# Nanobody replacements against a nuclear transport factor 2 family protein

A glutamate stands out in this site, a negative charge beside a patch of aromatic and aliphatic side chains. The target is a nuclear transport factor 2 family protein from Erythrobacteraceae, possibly just one domain of it, and the binder is a nanobody. All structures and binding changes here are computed, not measured.

Target sequence: MRHSAIAILACTTLASAAPLGAQTQRDVVSEHNAAYSAGDFDAFMQTFADDAVVVVEGYEFRGRAAIAQSYAPNFGPGAPQARIQRAGRATGGGVVQRESYVYADGTEVCCTVTAIWVEGGEIVRVMVDTGQLGG

Starting nanobody: DVQLQESGGGLVQAGGSLRLSCAASGSNLHTGTVGWWRQAPGKEREFVARIFSGILTDLADSVKGRFTISIDSAENTLALQMNRLKPEDTAVYYCFAREGGEYWGQGTQVTVSS

A model of the two together, with the target as the first chain:
Amino acid sequence: MRHSAIAILACTTLASAAPLGAQTQRDVVSEHNAAYSAGDFDAFMQTFADDAVVVVEGYEFRGRAAIAQSYAPNFGPGAPQARIQRAGRATGGGVVQRESYVYADGTEVCCTVTAIWVEGGEIVRVMVDTGQLGG
Amino acid sequence: DVQLQESGGGLVQAGGSLRLSCAASGSNLHTGTVGWWRQAPGKEREFVARIFSGILTDLADSVKGRFTISIDSAENTLALQMNRLKPEDTAVYYCFAREGGEYWGQGTQVTVSS
């Protein structure tokens, strides 16, 4: 059996057909982080599910509009460049990462710890500045 | 210890603009939560704007689209740009930081005349 929704002449690989909504072709967290580091706001926002939630100190930014408003200042003129490193896994398979921010004057602010969960190839939940992995 | 000092308040006509600054010493404004709260005479202190963890911005509904909050890392100052000011914005504005403990500035008066 070969894949999936598209019949292409292809020599096969085997071993898997993508499940419904799976992100078998791309790592959406890597895309999210690359967009953040590049200052590409449209690409950054594209990685979120429509109903995603970002949580910080118990406060929720729910949905793409609220998330966009909260993050937009980090992508405008004078915004710092994000530098992101994987740091482990959280409960439920979340990606844990450490984030630092480099400003134009060379100042580097470190560190924010962020956990990111993915469903169906889209980011559905982000927890910012958690004190614990898997919190 | 953390010390916060506001400046930039004053009298302005409705529709005008002001920029408040908060100089911080003893702490980096990018860690924890920093922001602006205000208190009008006879009213409780109310939230205006804040930045969580240096990256996530939250604004009170009454100021969205008019006020902008930012951190200047080189000067270690927190700014509030206030545009299209209304008489209802008249208040003492307080800088706030939470990093281990809660810290408040002494406040700066903003008066918006009609």

Numbering runs sequentially along each chain, without an antibody scheme. The glutamate is target E57, which starts out hydrogen bonded to binder T33 and salt bridged to binder R98. Every replacement is in the binder, and each design is compared with the working design, the best so far.

## L56A

Q: What does L56A in CDR2 do?

A: Predicted binding is much weaker, and the starting design stays. Binder L56 packs against target V54, V56, F61, S70, Y71 and V128, whereas the alanine variant cannot be placed confidently. A methyl group probably fills too little of this largely hydrophobic patch.

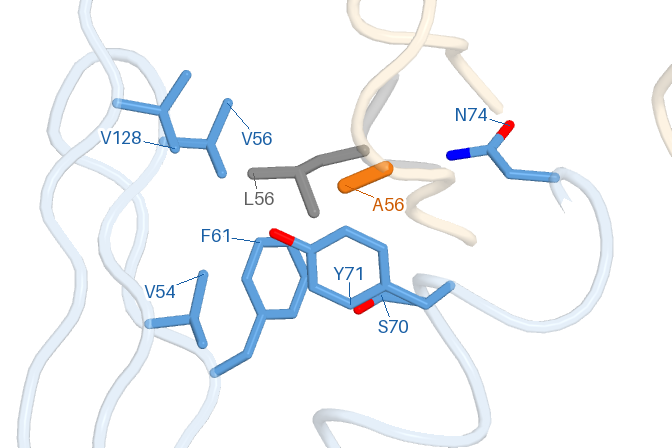
L56A near target V54, V56, F61 and Y71, with the old side chain gray, the new one orange and target residues blue. In every panel, a dashed line is a polar contact in that particular model; only those that persist from model to model count as bonds in the text.

## L29F and E99R

Q: How do L29F in CDR1 and E99R in CDR3 fare?

A: They give stronger predicted binding and enter the working design. Neither position steadily touches the target, before or after. Elsewhere, binder S53 gains a hydrogen bond to the target T130 backbone, and binder I55 trades its backbone hydrogen bond with target N74 for packing. Any benefit seems indirect, and neither replacement can be singled out.

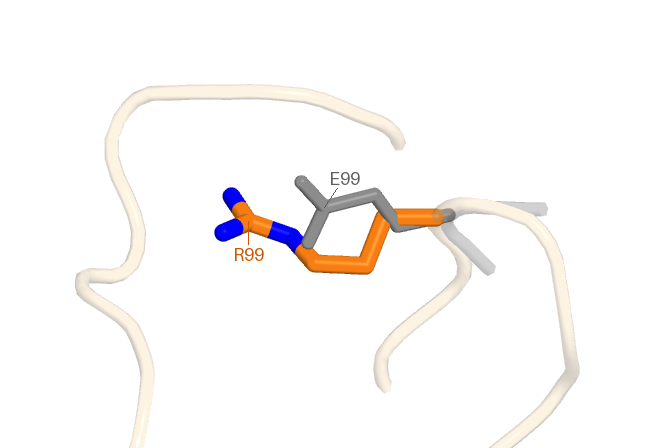
E99R, with no target residue close enough to draw.

## T31N and F52A

Q: What follows from T31N in CDR1 with F52A in CDR2?

A: Predicted binding is far weaker, so both are dropped. Binder T31 only grazes target V109, but binder F52 lies against target V56, E57, Y59 and F61. The variant has no reliable pose. Losing the ring is the likelier cause, though it is not tested alone.

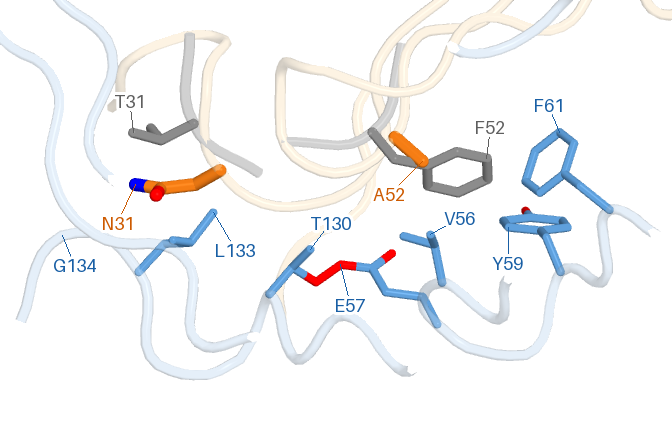
F52A and T31N with target V56, E57, Y59 and F61.

## L56F and D58K

Q: How does CDR2 take L56F with D58K?

A: The pair is rejected, with much weaker predicted binding. Binder L56 sits in its hydrophobic patch and binder D58 against target F61, but the variant's placement is uncertain. The larger ring may fit poorly, or the charge reversal may be responsible.

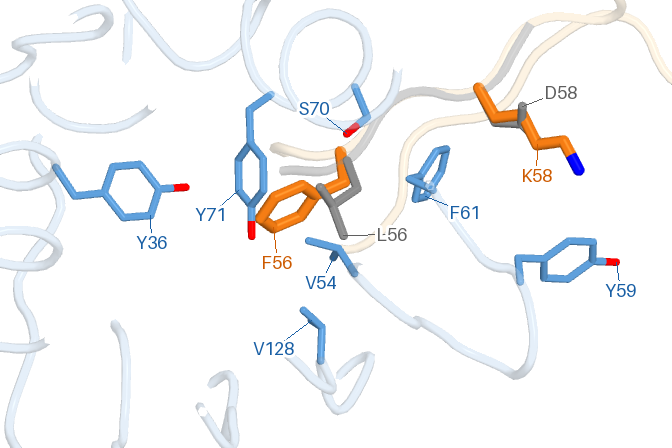
L56F and D58K, overlaid on the earlier pose, with target Y59, F61 and Y71.

## G32D

Q: What is the effect of G32D in CDR1?

A: Predicted binding becomes far weaker, and glycine stays. Binder G32 only brushes target T130, and no dependable pose emerges with aspartate. So light a contact explains little, though the position may lack room or need glycine's backbone freedom.

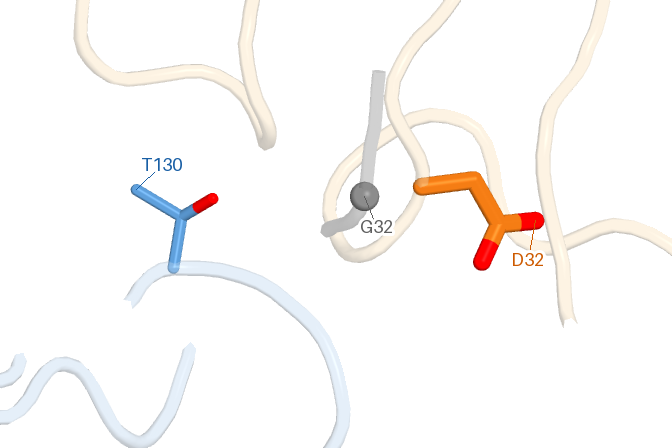
G32D beside target T130.

## R50S

Q: What happens with R50S in CDR2?

A: This design is set aside for much weaker predicted binding. Binder R50 both hydrogen bonds to and packs against target Y59. The serine variant has no convincing placement, plausibly because the side chain is too short to reach.

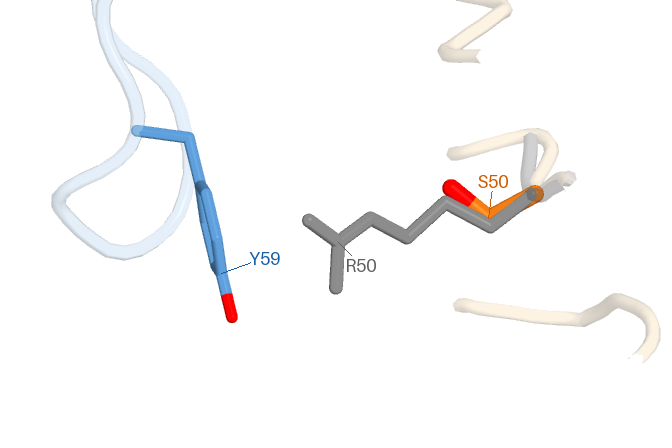
R50S, overlaid on the earlier pose, with target Y59.

## I55G

Q: Where does I55G in CDR2 lead?

A: Predicted binding is stronger, and the working design takes glycine. Binder I55 packs against target N74 and Y101, while G55 only skims target S70, P73 and N74. Binder G54 gains a backbone hydrogen bond to target N74. However, binder S53 loses its bond to target T130, and binder L56 its packing on target V56 and S70. Glycine may let the loop settle more favorably despite these losses.

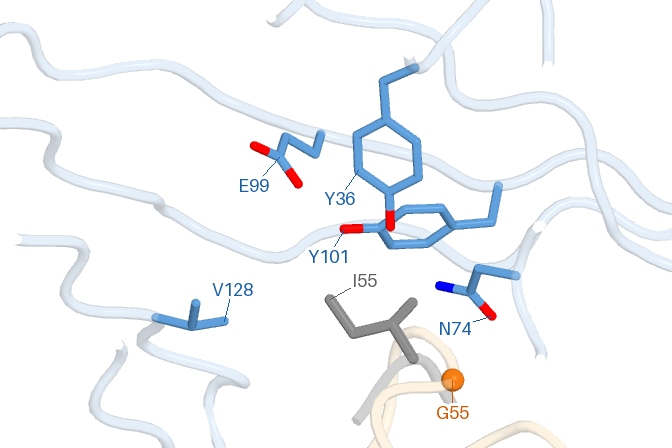
I55G with target Y36, N74 and Y101.

## R50W and F52L

Q: What comes of R50W with F52L in CDR2?

A: Far weaker predicted binding rules out the pair. Binder R50 and F52 both lean on target Y59, and the variant finds no trustworthy pose. Tryptophan lacks arginine's charge and flexibility, and leucine lacks a flat aromatic face. Either could matter.

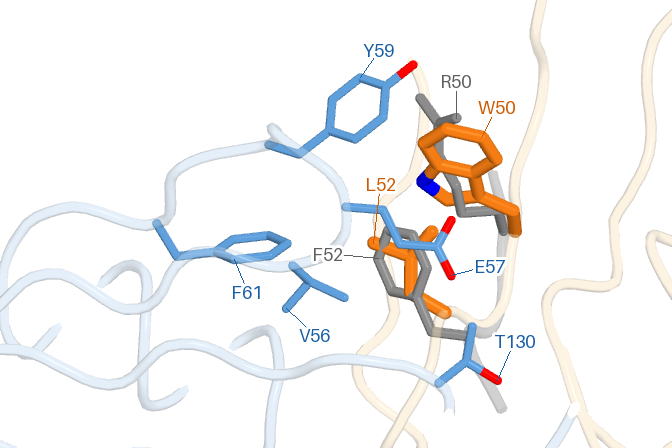
F52L and R50W with target V56, E57, Y59 and F61.

## G55L

Q: How does G55L in CDR2 compare?

A: Predicted binding is much weaker, so G55 remains. Its light touch on target S70, P73 and N74 gives way to an uncertain placement. Isoleucine is accommodated here in earlier designs, so size alone is no explanation. Leucine's different branching may suit the loop poorly.

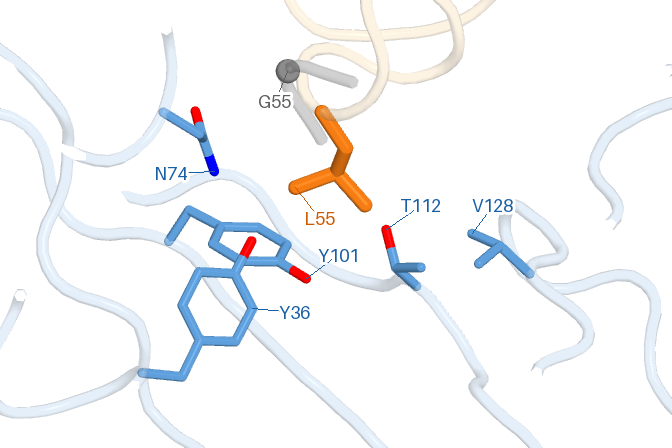
G55L with target Y36, N74 and Y101.

## T33N

Q: What does T33N in CDR1 bring?

A: It brings far weaker predicted binding and is discarded. Binder T33 hydrogen bonds to target E57, while the asparagine variant has no settled pose. Asparagine can also donate hydrogen bonds, so threonine's reach and shape probably matter.

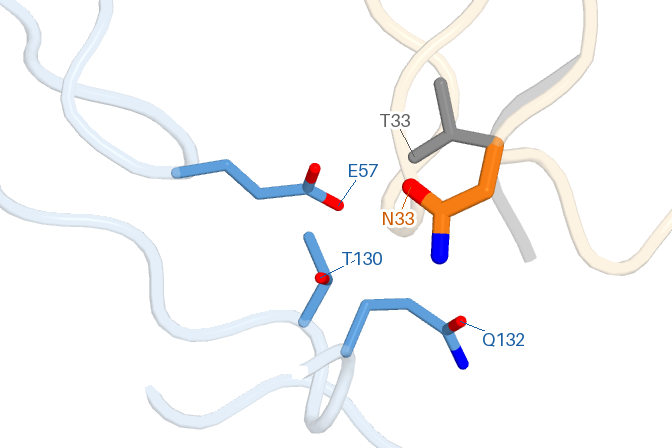
T33N, overlaid on the earlier pose, with target E57, T130 and Q132.

## S53R

Q: What changes with S53R in CDR2?

A: Predicted binding grows stronger, and R53 joins the working design. Serine hardly meets target V109, T112 and T130, whereas arginine packs on target V109 and forms a salt bridge with target D129. Binder N28 and H30 also gain contacts with target T107, and binder framework residue S73 with target D105. Arginine's long stem and charged tip appear to suit this mixed surface.

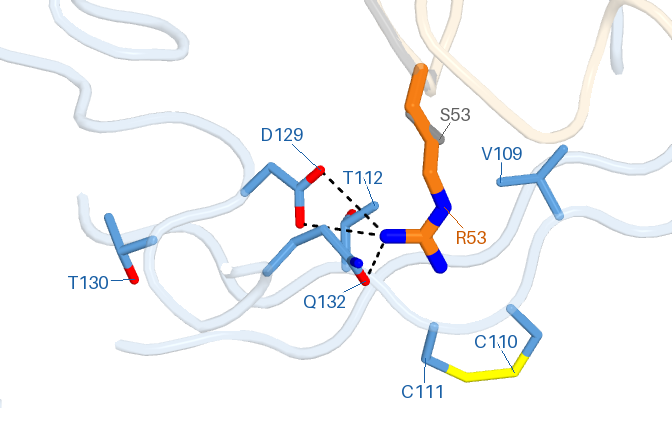
S53R with target V109, T112, D129 and T130.

## R53K and G54S

Q: How do R53K and G54S in CDR2 perform?

A: Predicted binding is much weaker, and neither is kept. Lysine packs on target V109 and T112 and hydrogen bonds to the target C111 backbone, but lacks the salt bridge. Binder S54 keeps the backbone bond to target N74 and adds packing on target Y101. The target T107 and D105 contacts disappear, while binder H30 engages target Y103 and V109. With both gains and losses, the contacts do not settle the cause.

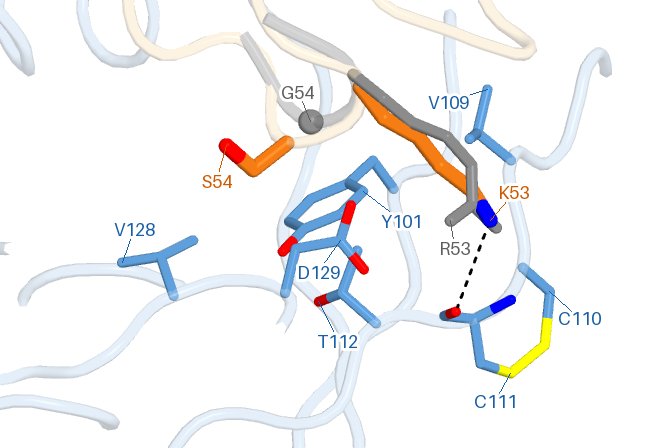
R53K and G54S with target Y101, V109, C111 and D129.

## H30S, R53M and T57W

Q: What results from H30S in CDR1 with R53M and T57W in CDR2?

A: All are dropped, as predicted binding is far weaker. Binder H30 packs on target Y103 and T107, whereas serine only grazes target Y103 and V109. Methionine rests on target C111 and T130 but cannot form a salt bridge. Tryptophan retains threonine's contacts with target S70 and P73, adding packing on S70 and a bond to the target Q69 backbone. Binder N28 and S73 lose their contacts. The losses may outweigh whatever tryptophan adds.

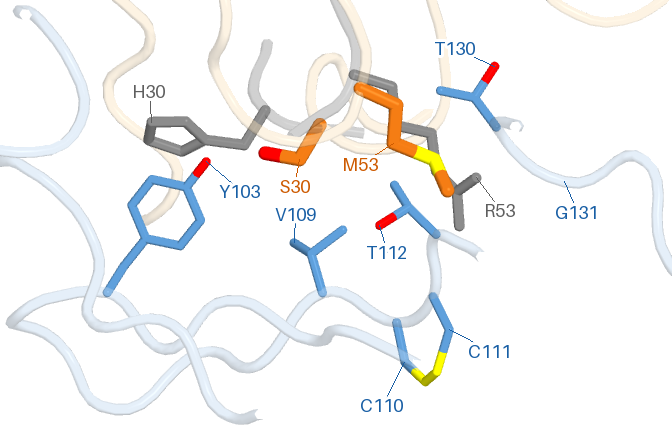
R53M and H30S with target Y103, V109, C111 and T130.

## R50K and D58N

Q: What about R50K with D58N in CDR2?

A: Predicted binding is much weaker, leaving the working design unchanged. Binder R50 and D58 meet target Y59 and F61 respectively, and the variant cannot be positioned reliably. Lysine keeps the charge without arginine's flat tip, while asparagine keeps the shape without aspartate's charge. Either difference could count.

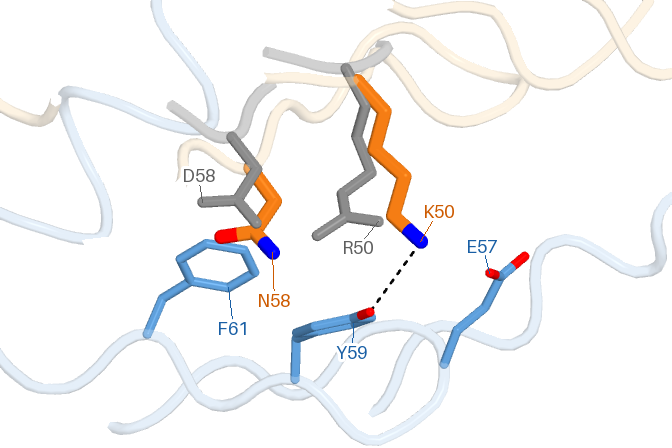
R50K and D58N with target E57, Y59 and F61.

## R50A, R53N and D58T

Q: How does CDR2 respond to R50A, R53N and D58T?

A: With far weaker predicted binding, this design is not adopted. The original residues contact target Y59, V109, D129 and F61, and the variant lacks a credible pose. Shortening both arginines probably costs reach and charge, but the effects cannot be separated.

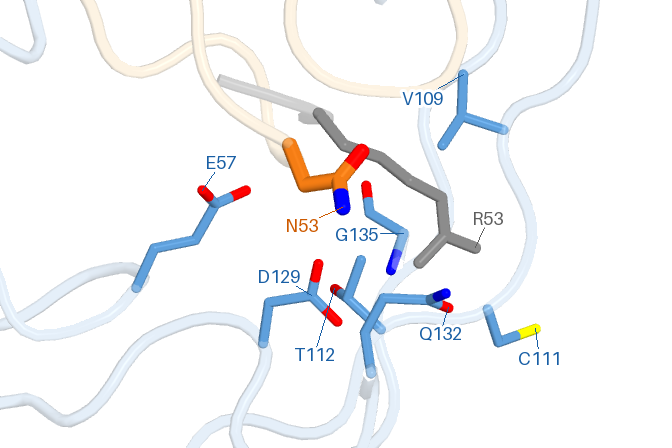
R53N, overlaid on the earlier pose, with target V109, C111 and D129.

## T57R, R99F and G100H

Q: What does T57R in CDR2 do alongside R99F and G100H in CDR3?

A: Predicted binding is stronger, and all are carried forward. Binder R57 keeps threonine's backbone pairing with target S70 and packing on target P73, adding a hydrogen bond to the target Q69 backbone. Binder position 99, previously without steady contact, bonds through its backbone to target Q132, while position 100 still has none. Binder R53 exchanges its salt bridge for bonds to the target C110 and T130 backbones. Binder L56 regains target V56, and binder H30 leaves target T107. The added hydrogen bonds may explain the gain, but no replacement is isolated.

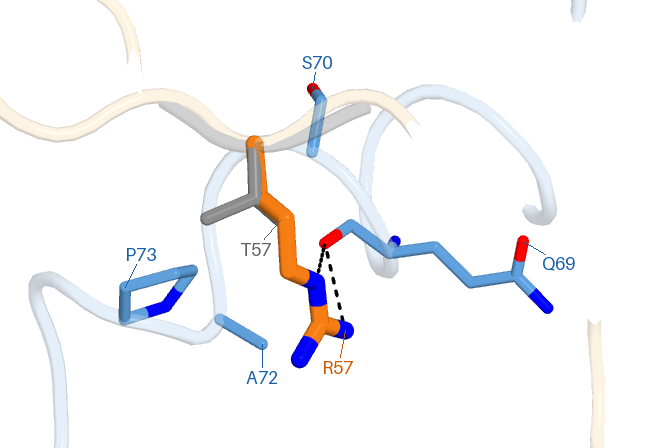
T57R with target Q69, S70, A72 and P73.

## What the target wants

The best design is this last one, with far stronger predicted binding than the start and a confidently modelled interface. It carries L29F, S53R, I55G, T57R, E99F and G100H.

Final nanobody: DVQLQESGGGLVQAGGSLRLSCAASGSNFHTGTVGWWRQAPGKEREFVARIFRGGLRDLADSVKGRFTISIDSAENTLALQMNRLKPEDTAVYYCFARFHGEYWGQGTQVTVSS

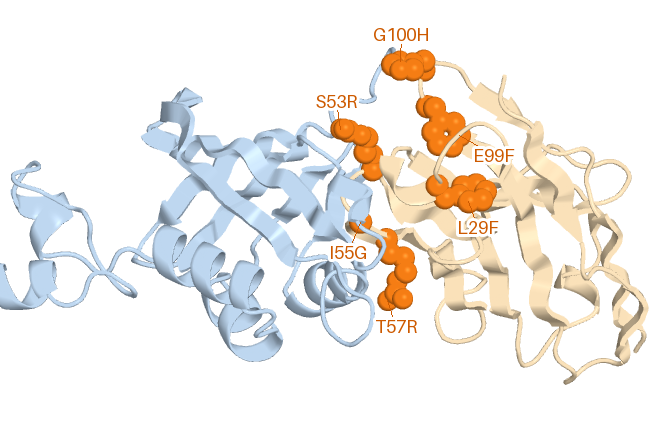
The final complex, with the target pale blue, the binder pale orange and side chains that differ from the start as orange spheres.

The predictions favor an interface carried mainly by CDR2. Binder F52 and L56 supply an aromatic ring and a leucine for the hydrophobic surface around target V56, and binder R50 reaches target Y59. Binder T33 and R98 offer target E57 a hydroxyl and a positive charge. Arginine suits binder position 53, packing on target V109 and bonding to nearby backbone, and glycine is favored at binder position 55.

Support for binder F52, H30, G54, R57, D58 and the CDR3 replacements comes only from combined changes, and R98 is never varied. The clearest things to avoid, according to the predictions, are truncating binder R50 or L56, or introducing aspartate at binder position 32, asparagine at 33 or leucine at 55.